The target is a GreA/GreB family transcription elongation factor from Bdellovibrionota, or possibly one domain of it. The site is a helical surface, with hydrophobic side chains set among acidic ones, next to a glycine-rich loop and a short strand. The binder is an 82-residue minibinder.

Target sequence: MPNASALDKKKVIQHLISFLEEELRDLPKNDANLVQKQELESLLVMYRFLPARDHEPTDPIVPTSLVTLQIGSATTFAFIVPRGGGFITAVDGNPLQVLTPNSPLGEALLGRKTSDRVLVEIRGQKREYVIIASS

Starting binder: QFGITEEELAELAEEAIRKYGGRSPRYRRFLREFREGVGSMTPRERDRFAFRINLLLEAKSRGFKERLFPSLEARFFRFERR

All structures and binding effects here are model predictions, not experimental findings.

In the starting complex, the binder's third helix lies across the target's F19, E23, L40 and L43 and reaches the backbone at G84 and G86. Its fourth helix meets the target around P28, A32 and V35. Each candidate mutates the incumbent, the best binder so far, and is judged against it.

## Candidate 1: F51R/R62Y

The binder's F51, on helix 3, sits among the target's F19, L20, E23, L40, L43, G84 and F87. R62, on helix 4, pairs with target E39 but also lies near the like charge of target R83. Predicted affinity falls steeply, and the starting design remains the incumbent. No reliable pose emerges. Putting a charge into a largely hydrophobic pocket is a likely cause, though the lost salt bridge may contribute.

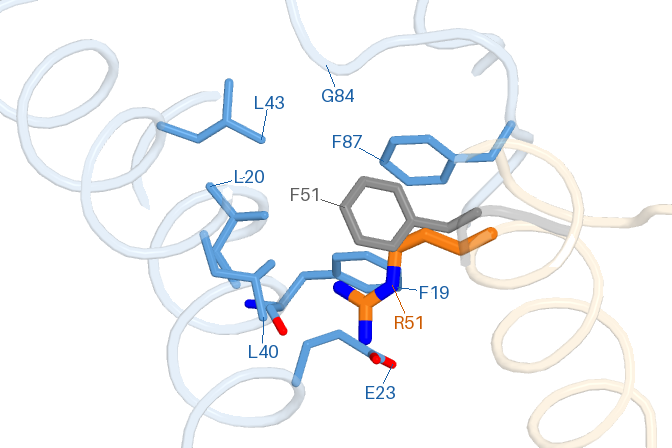
F51R overlaid on the earlier pose, with the old side chain gray, the new one orange, and target residues including F19, L40, L43 and F87 blue. Here and below, any dashes link polar atoms that lie close in one sampled model; the discussion ignores those that don't recur across predictions.

## Candidate 2: N54I/R62E

Binder N54, on helix 3, hydrogen-bonds to the backbone of target G86, and R62 forms its salt bridge with target E39. The pair is predicted to be severely damaging and is dropped. The binder finds no convincing placement. Isoleucine cannot make the side-chain hydrogen bond, and glutamate would face another acid, so either mutation could be responsible.

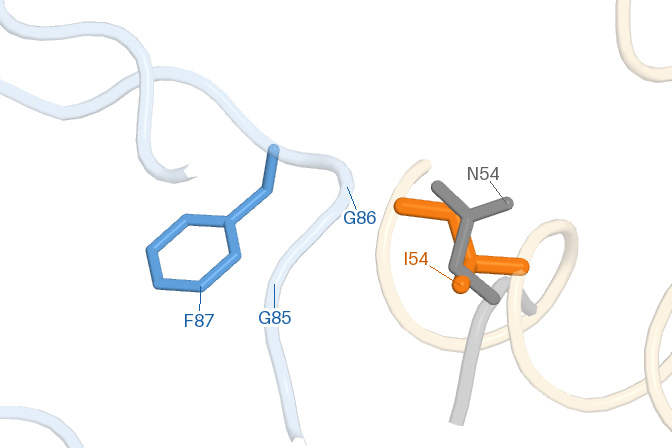
N54I overlaid on the earlier pose, beside target G85, G86 and F87.

## Candidate 3: Q1L/R75Q

The binder's N-terminal Q1 has no lasting contact. R75, on helix 4, pairs with target E23, rests on L27 and hydrogen-bonds to Q36. The modelled interface improves, making this the incumbent.

L1 stays free, while Q75 keeps only the bond to target Q36. Nearby, binder L68 gains contact with target V35, and binder S71 trades the backbone of target A32 for a hydrogen bond and packing with N33. A smaller, neutral residue may let helix 4 settle better, although neither mutation is tested alone.

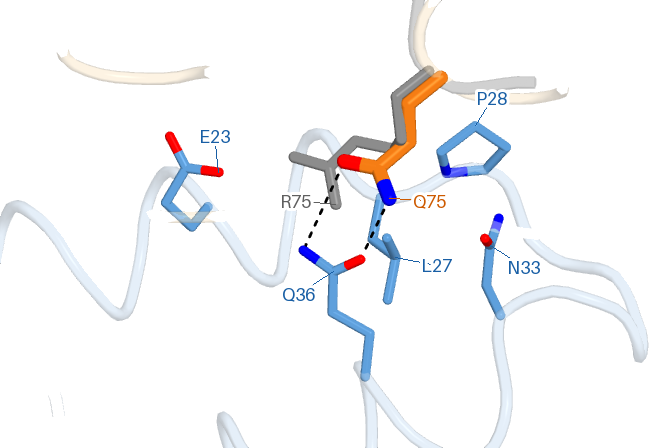
R75Q among target E23, L27, P28, N33 and Q36.

## Candidate 4: R48W/A50P

Both positions are on the binder's helix 3. R48 lies against target F19 and E22 and forms salt bridges with E22, E23 and D26, whereas A50 only grazes target G86. This candidate is predicted to bind far more weakly, and the incumbent stands. No dependable pose is found. Tryptophan cannot balance the acidic cluster, and proline probably disrupts the helix as well.

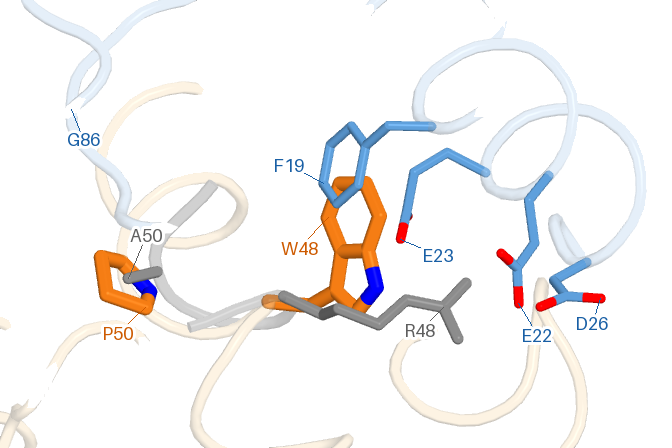
R48W/A50P overlaid on the earlier pose, with target F19, E22, E23, D26 and G86.

## Candidate 5: I4Y

I4, in the binder's N-terminal loop, just brushes target I88. Predicted affinity falls, so isoleucine stays. Y4 does hydrogen-bond to the backbone of target G86, but binder S71 loses its hold on target N33 and Q36 and returns to A32. Accommodating the larger ring may shift the binder at the expense of helix 4, though that helix also gains a bond from Q75 to target N33.

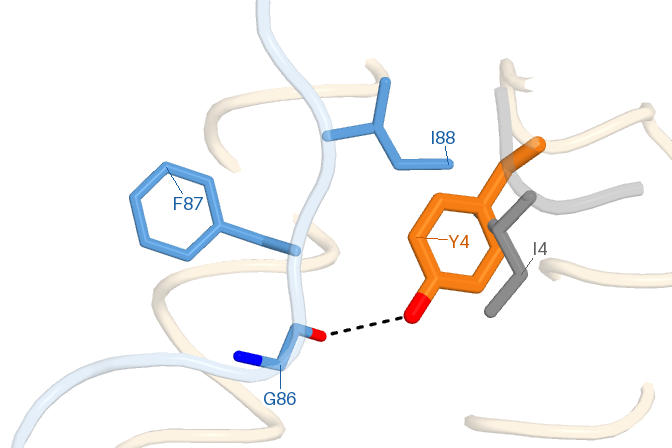
I4Y beside target G86, F87 and I88.

## Candidate 6: A50S

Binder A50 is at the edge of contact with target G86. Serine is predicted to be tolerated, without clear benefit, and the incumbent is unchanged. The hydroxyl bonds to the G86 backbone, while binder L55 loses contact with target L43. The gain and loss may roughly cancel.

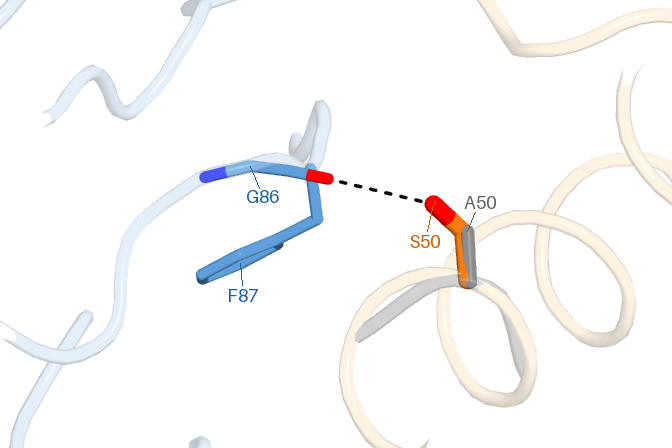
A50S next to target G86 and F87.

## Candidate 7: R48N

This mutation shortens and neutralizes the binder arginine that spans target F19, E22, E23 and D26. The modelled interface deteriorates drastically, and R48 is retained. No credible pose remains, and this time the loss belongs to a single position. Asparagine presumably lacks both the reach and the charge that this acidic patch calls for.

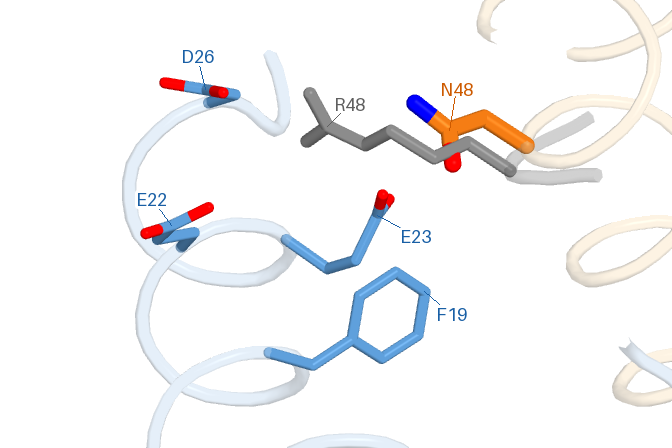
R48N facing target F19, E22, E23 and D26.

## Candidate 8: L12I/F51H

L12, on the binder's helix 1, makes marginal contact with target R123, while F51 fills the pocket lined by target F19, L20, L40, L43 and F87. A steep drop in predicted affinity rules the pair out. The complex has no well-defined pose. Histidine is the likelier culprit, since its ring is smaller and more polar, but L12I could also disturb the binder's own packing.

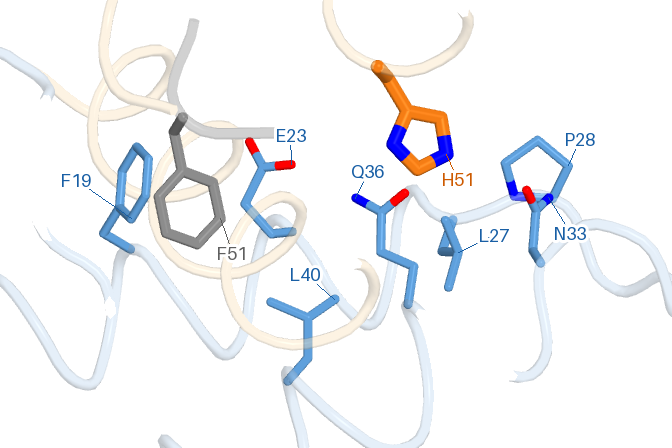
F51H overlaid on the earlier pose, with target residues including F19, E23, Q36 and L40.

## Candidate 9: D47S/A50S

On helix 3, binder D47 lightly touches target F87 and I88, and A50 skims G86. Together the serines are predicted to be advantageous, and this becomes the incumbent.

S47 hydrogen-bonds to the backbone of target I88, and S50 to that of G86. Binder R67 and S71 gain packing on target V35 and Q36, respectively, although L55 leaves target L40 and L43 and A59 leaves target E39. Because A50S alone made little difference, the benefit probably comes from D47S or from the combination. A small hydroxyl can approach this backbone without bringing a charge against hydrophobic neighbors.

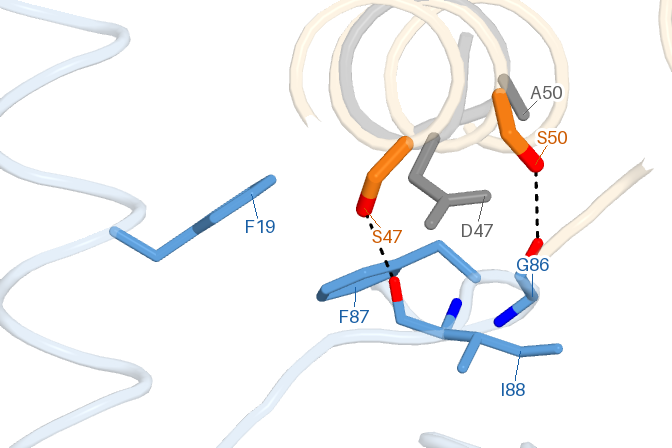
D47S/A50S with target F19, G86, F87 and I88.

## Candidate 10: P70A

P70 lies within the binder's helix 4, only just reaching target A32. With alanine, the binder is predicted to bind more tightly, and it takes over as incumbent.

The local contact remains faint. Elsewhere, binder E8 gains a salt bridge with target R127 and R48 bonds to the backbone of target E22, while binder R78 loses a backbone bond to target D26. Removing proline may regularize the helix and subtly reseat the binder.

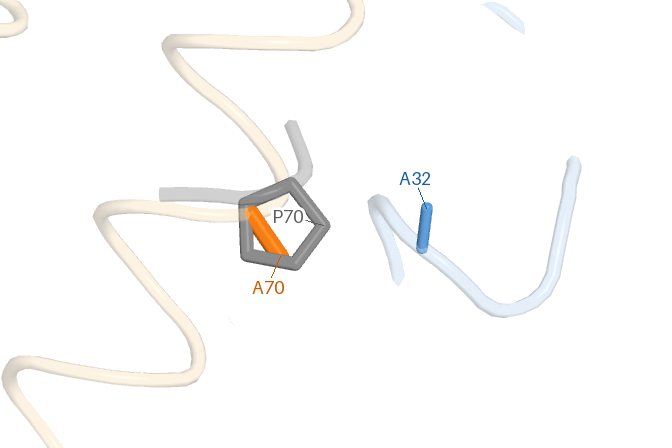
P70A near target A32.

## Candidate 11: L55I/Q75E

Binder L55, on helix 3, now rests on target E39, and Q75 on target L27. The modelled interface deteriorates sharply, so neither mutation is kept. I55 adds contact with target L43, but E75 leaves L27 and scarcely reaches P28. Binder R48 also loses its packing on target F19 and its bonds to E22. An added negative charge near the acidic patch may be unfavorable, though the branched isoleucine could also shift helix 3.

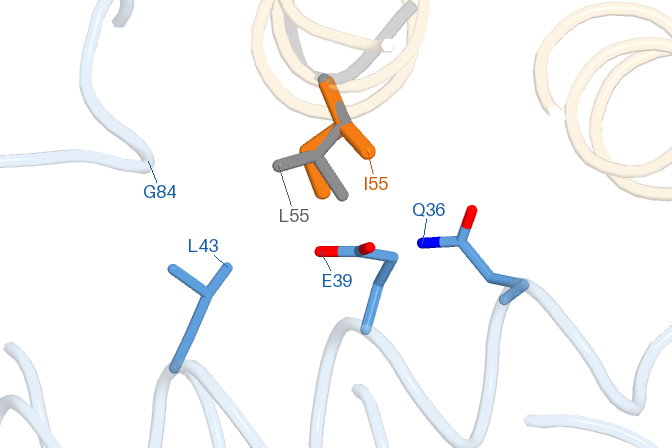
L55I with target Q36, E39, L43 and G84.

## Candidate 12: F51A

Here the only change removes the binder ring that nestles among target F19, L20, L40, L43 and F87. Predicted affinity collapses, and the incumbent holds. No trustworthy pose survives. Alanine would leave the pocket empty, and together with the arginine and histidine candidates, this suggests a need for hydrophobic bulk.

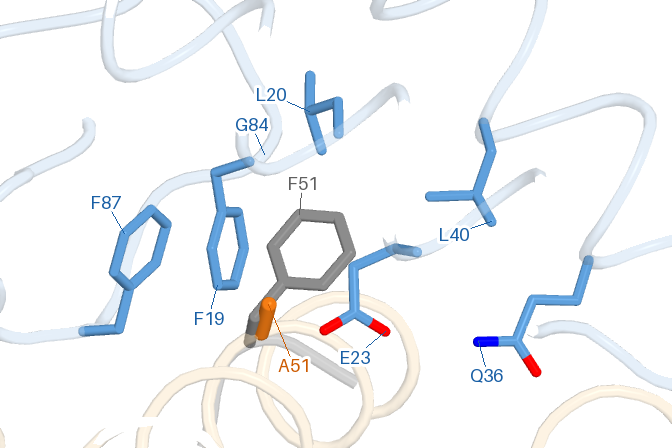
F51A with target residues including F19, L20, L40 and F87.

## Candidate 13: L68F/A74E

On helix 4, binder L68 contacts target V35, and A74 is barely within reach of target N33. Predicted affinity is essentially unchanged, and the pair is not adopted. F68 spreads over target V35, Q36 and E39, while E74 lies against P28 and hydrogen-bonds to N30 and N33. The contacts do not explain why this larger footprint brings no gain.

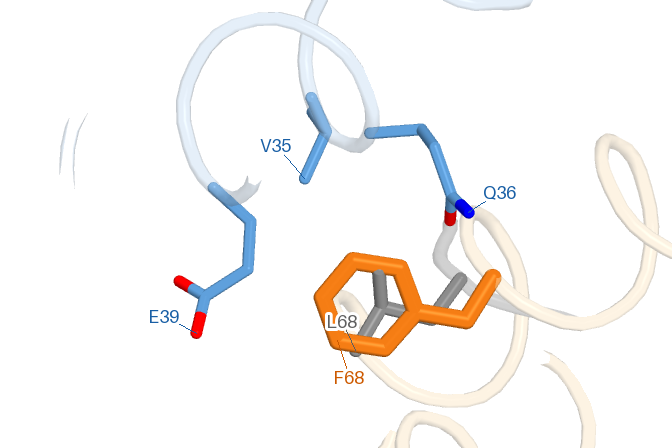
L68F against target V35, Q36 and E39.

## Candidate 14: F2E/S50L

F2, in the binder's N-terminal loop, rests on target P95, and S50 bonds to the backbone of target G86. The combination is predicted to be heavily damaging and is discarded. E2 hardly meets P95, L50 exchanges the hydrogen bond for packing on target F87, and binder R48 loses its backbone bond to target E22. Leucine may be too bulky where alanine and serine both fit, but the new charge at position 2 could share the blame.

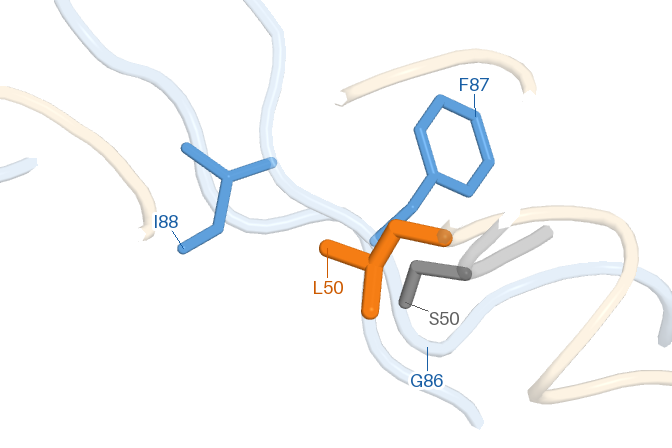
S50L beside target G86, F87 and I88.

## Candidate 15: F2L

This time the binder's phenylalanine on target P95 is changed alone. The model predicts that leucine is tolerated, and with no clear gain the incumbent stays. L2 makes no persistent contact, which suggests that the P95 contact contributes little.

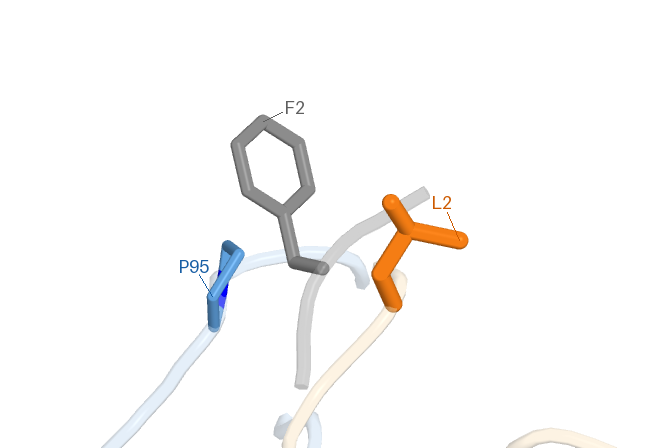
F2L near target P95.

## Candidate 16: E8Q/R48T

Binder E8, on helix 1, lies against target R123 and pairs with R127. R48 engages target F19 and the acidic E22, E23 and D26. The candidate is predicted to bind much more weakly and is set aside. Q8 loses steady contact, T48 touches and hydrogen-bonds only to target E23, and binder F51 slips away from that residue. Given the R48N result, losing the arginine is probably enough to explain this, though E8Q may add to it.

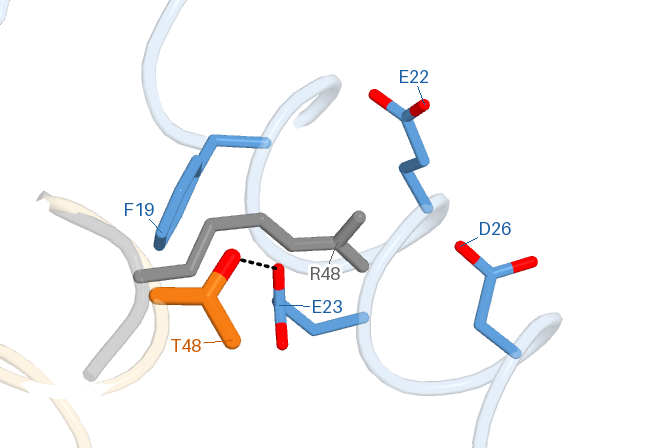
R48T with target F19, E22, E23 and D26.

## Candidate 17: F2M/R52K

Binder F2 contacts target P95, and R52, on helix 3, forms a salt bridge with target E23. Predicted affinity falls dramatically, leaving the incumbent in place. The pose cannot be assigned with confidence. Since leucine is tolerated at position 2, suspicion falls on R52K: lysine keeps the charge but lacks arginine's reach and hydrogen-bonding geometry. That remains an inference from a double mutant.

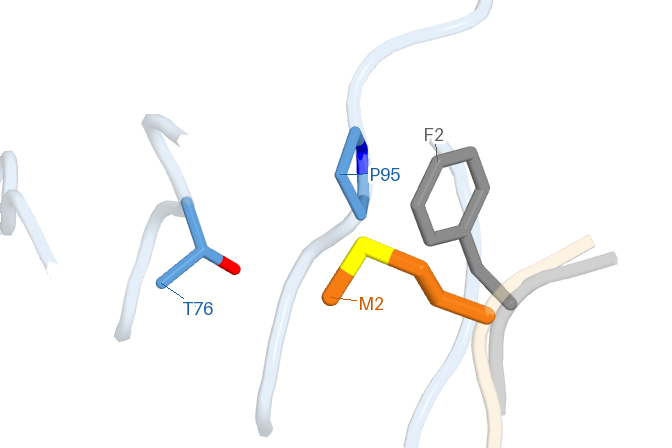
F2M with target T76 and P95.

## Candidate 18: R67Q

R67, on the binder's helix 4, leans on target V35. The modelled interface is about as good as before, and the mutation is not carried forward. Q67 keeps the V35 contact, and binder S71 gains a bond to the backbone of target A32. The side chain's aliphatic portion seems to matter more here than its charge.

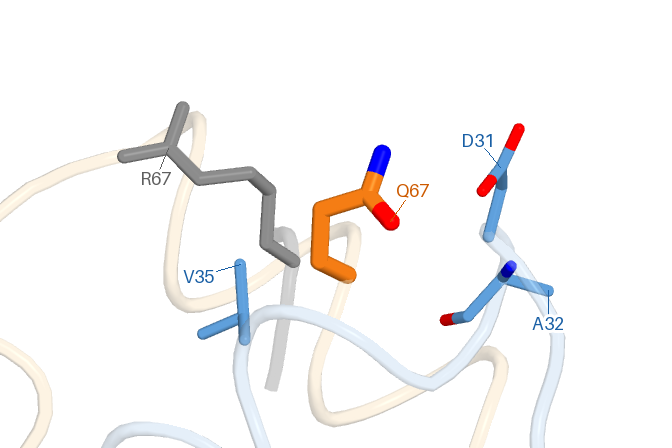
R67Q near target D31, A32 and V35.

## The resulting binder

The best design is candidate 10, which carries Q1L/D47S/A50S/P70A/R75Q. Its interface is modelled with confidence and is predicted to be far better than that of the starting design.

Final binder: LFGITEEELAELAEEAIRKYGGRSPRYRRFLREFREGVGSMTPRERSRFSFRINLLLEAKSRGFKERLFASLEAQFFRFERR

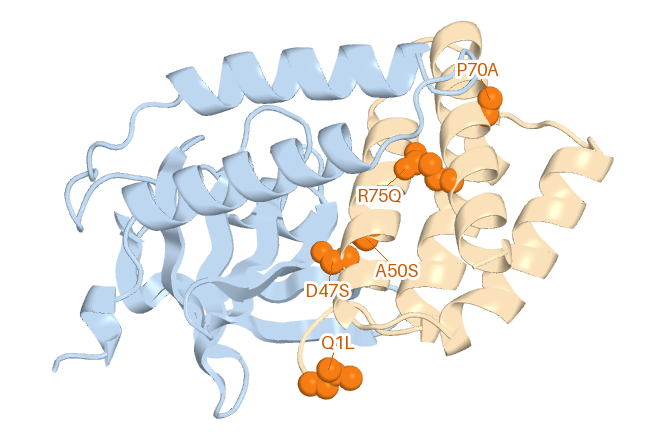
The final complex, with the target pale blue, the binder pale orange, and side chains that differ from the start as orange spheres.

## What this target wants

The predictions favor a binder anchored by helix 3. Position 51 needs a large hydrophobic side chain, here phenylalanine, for the target's F19, L20, L40, L43 and F87. Position 48 needs a long, positive one, here arginine, for the target's E22, E23 and D26. Single mutations support both conclusions. Binder R44 and R52 supplement that charge pairing, and R52 is probably best left as arginine.

Along the target's G84 to I88 stretch, the models favor hydrogen bonds to the backbone, supplied by serines at binder positions 47 and 50 together with N54 and E58. On helix 4, they prefer alanine to proline at 70 and appear to suit neutral glutamine at 75, with F64, R67 and L68 covering target V35. Binder E8 adds a peripheral salt bridge to target R127.

The clearest things to avoid are shrinking F51 or R48 and placing tyrosine at position 4. Evidence from paired mutations also cautions against polar residues at 51, bulk or proline at 50, and acids at 62 or 75. Positions 2, 67, 68 and 74 accept some substitutions, but extra contacts at the rim do not by themselves raise predicted affinity.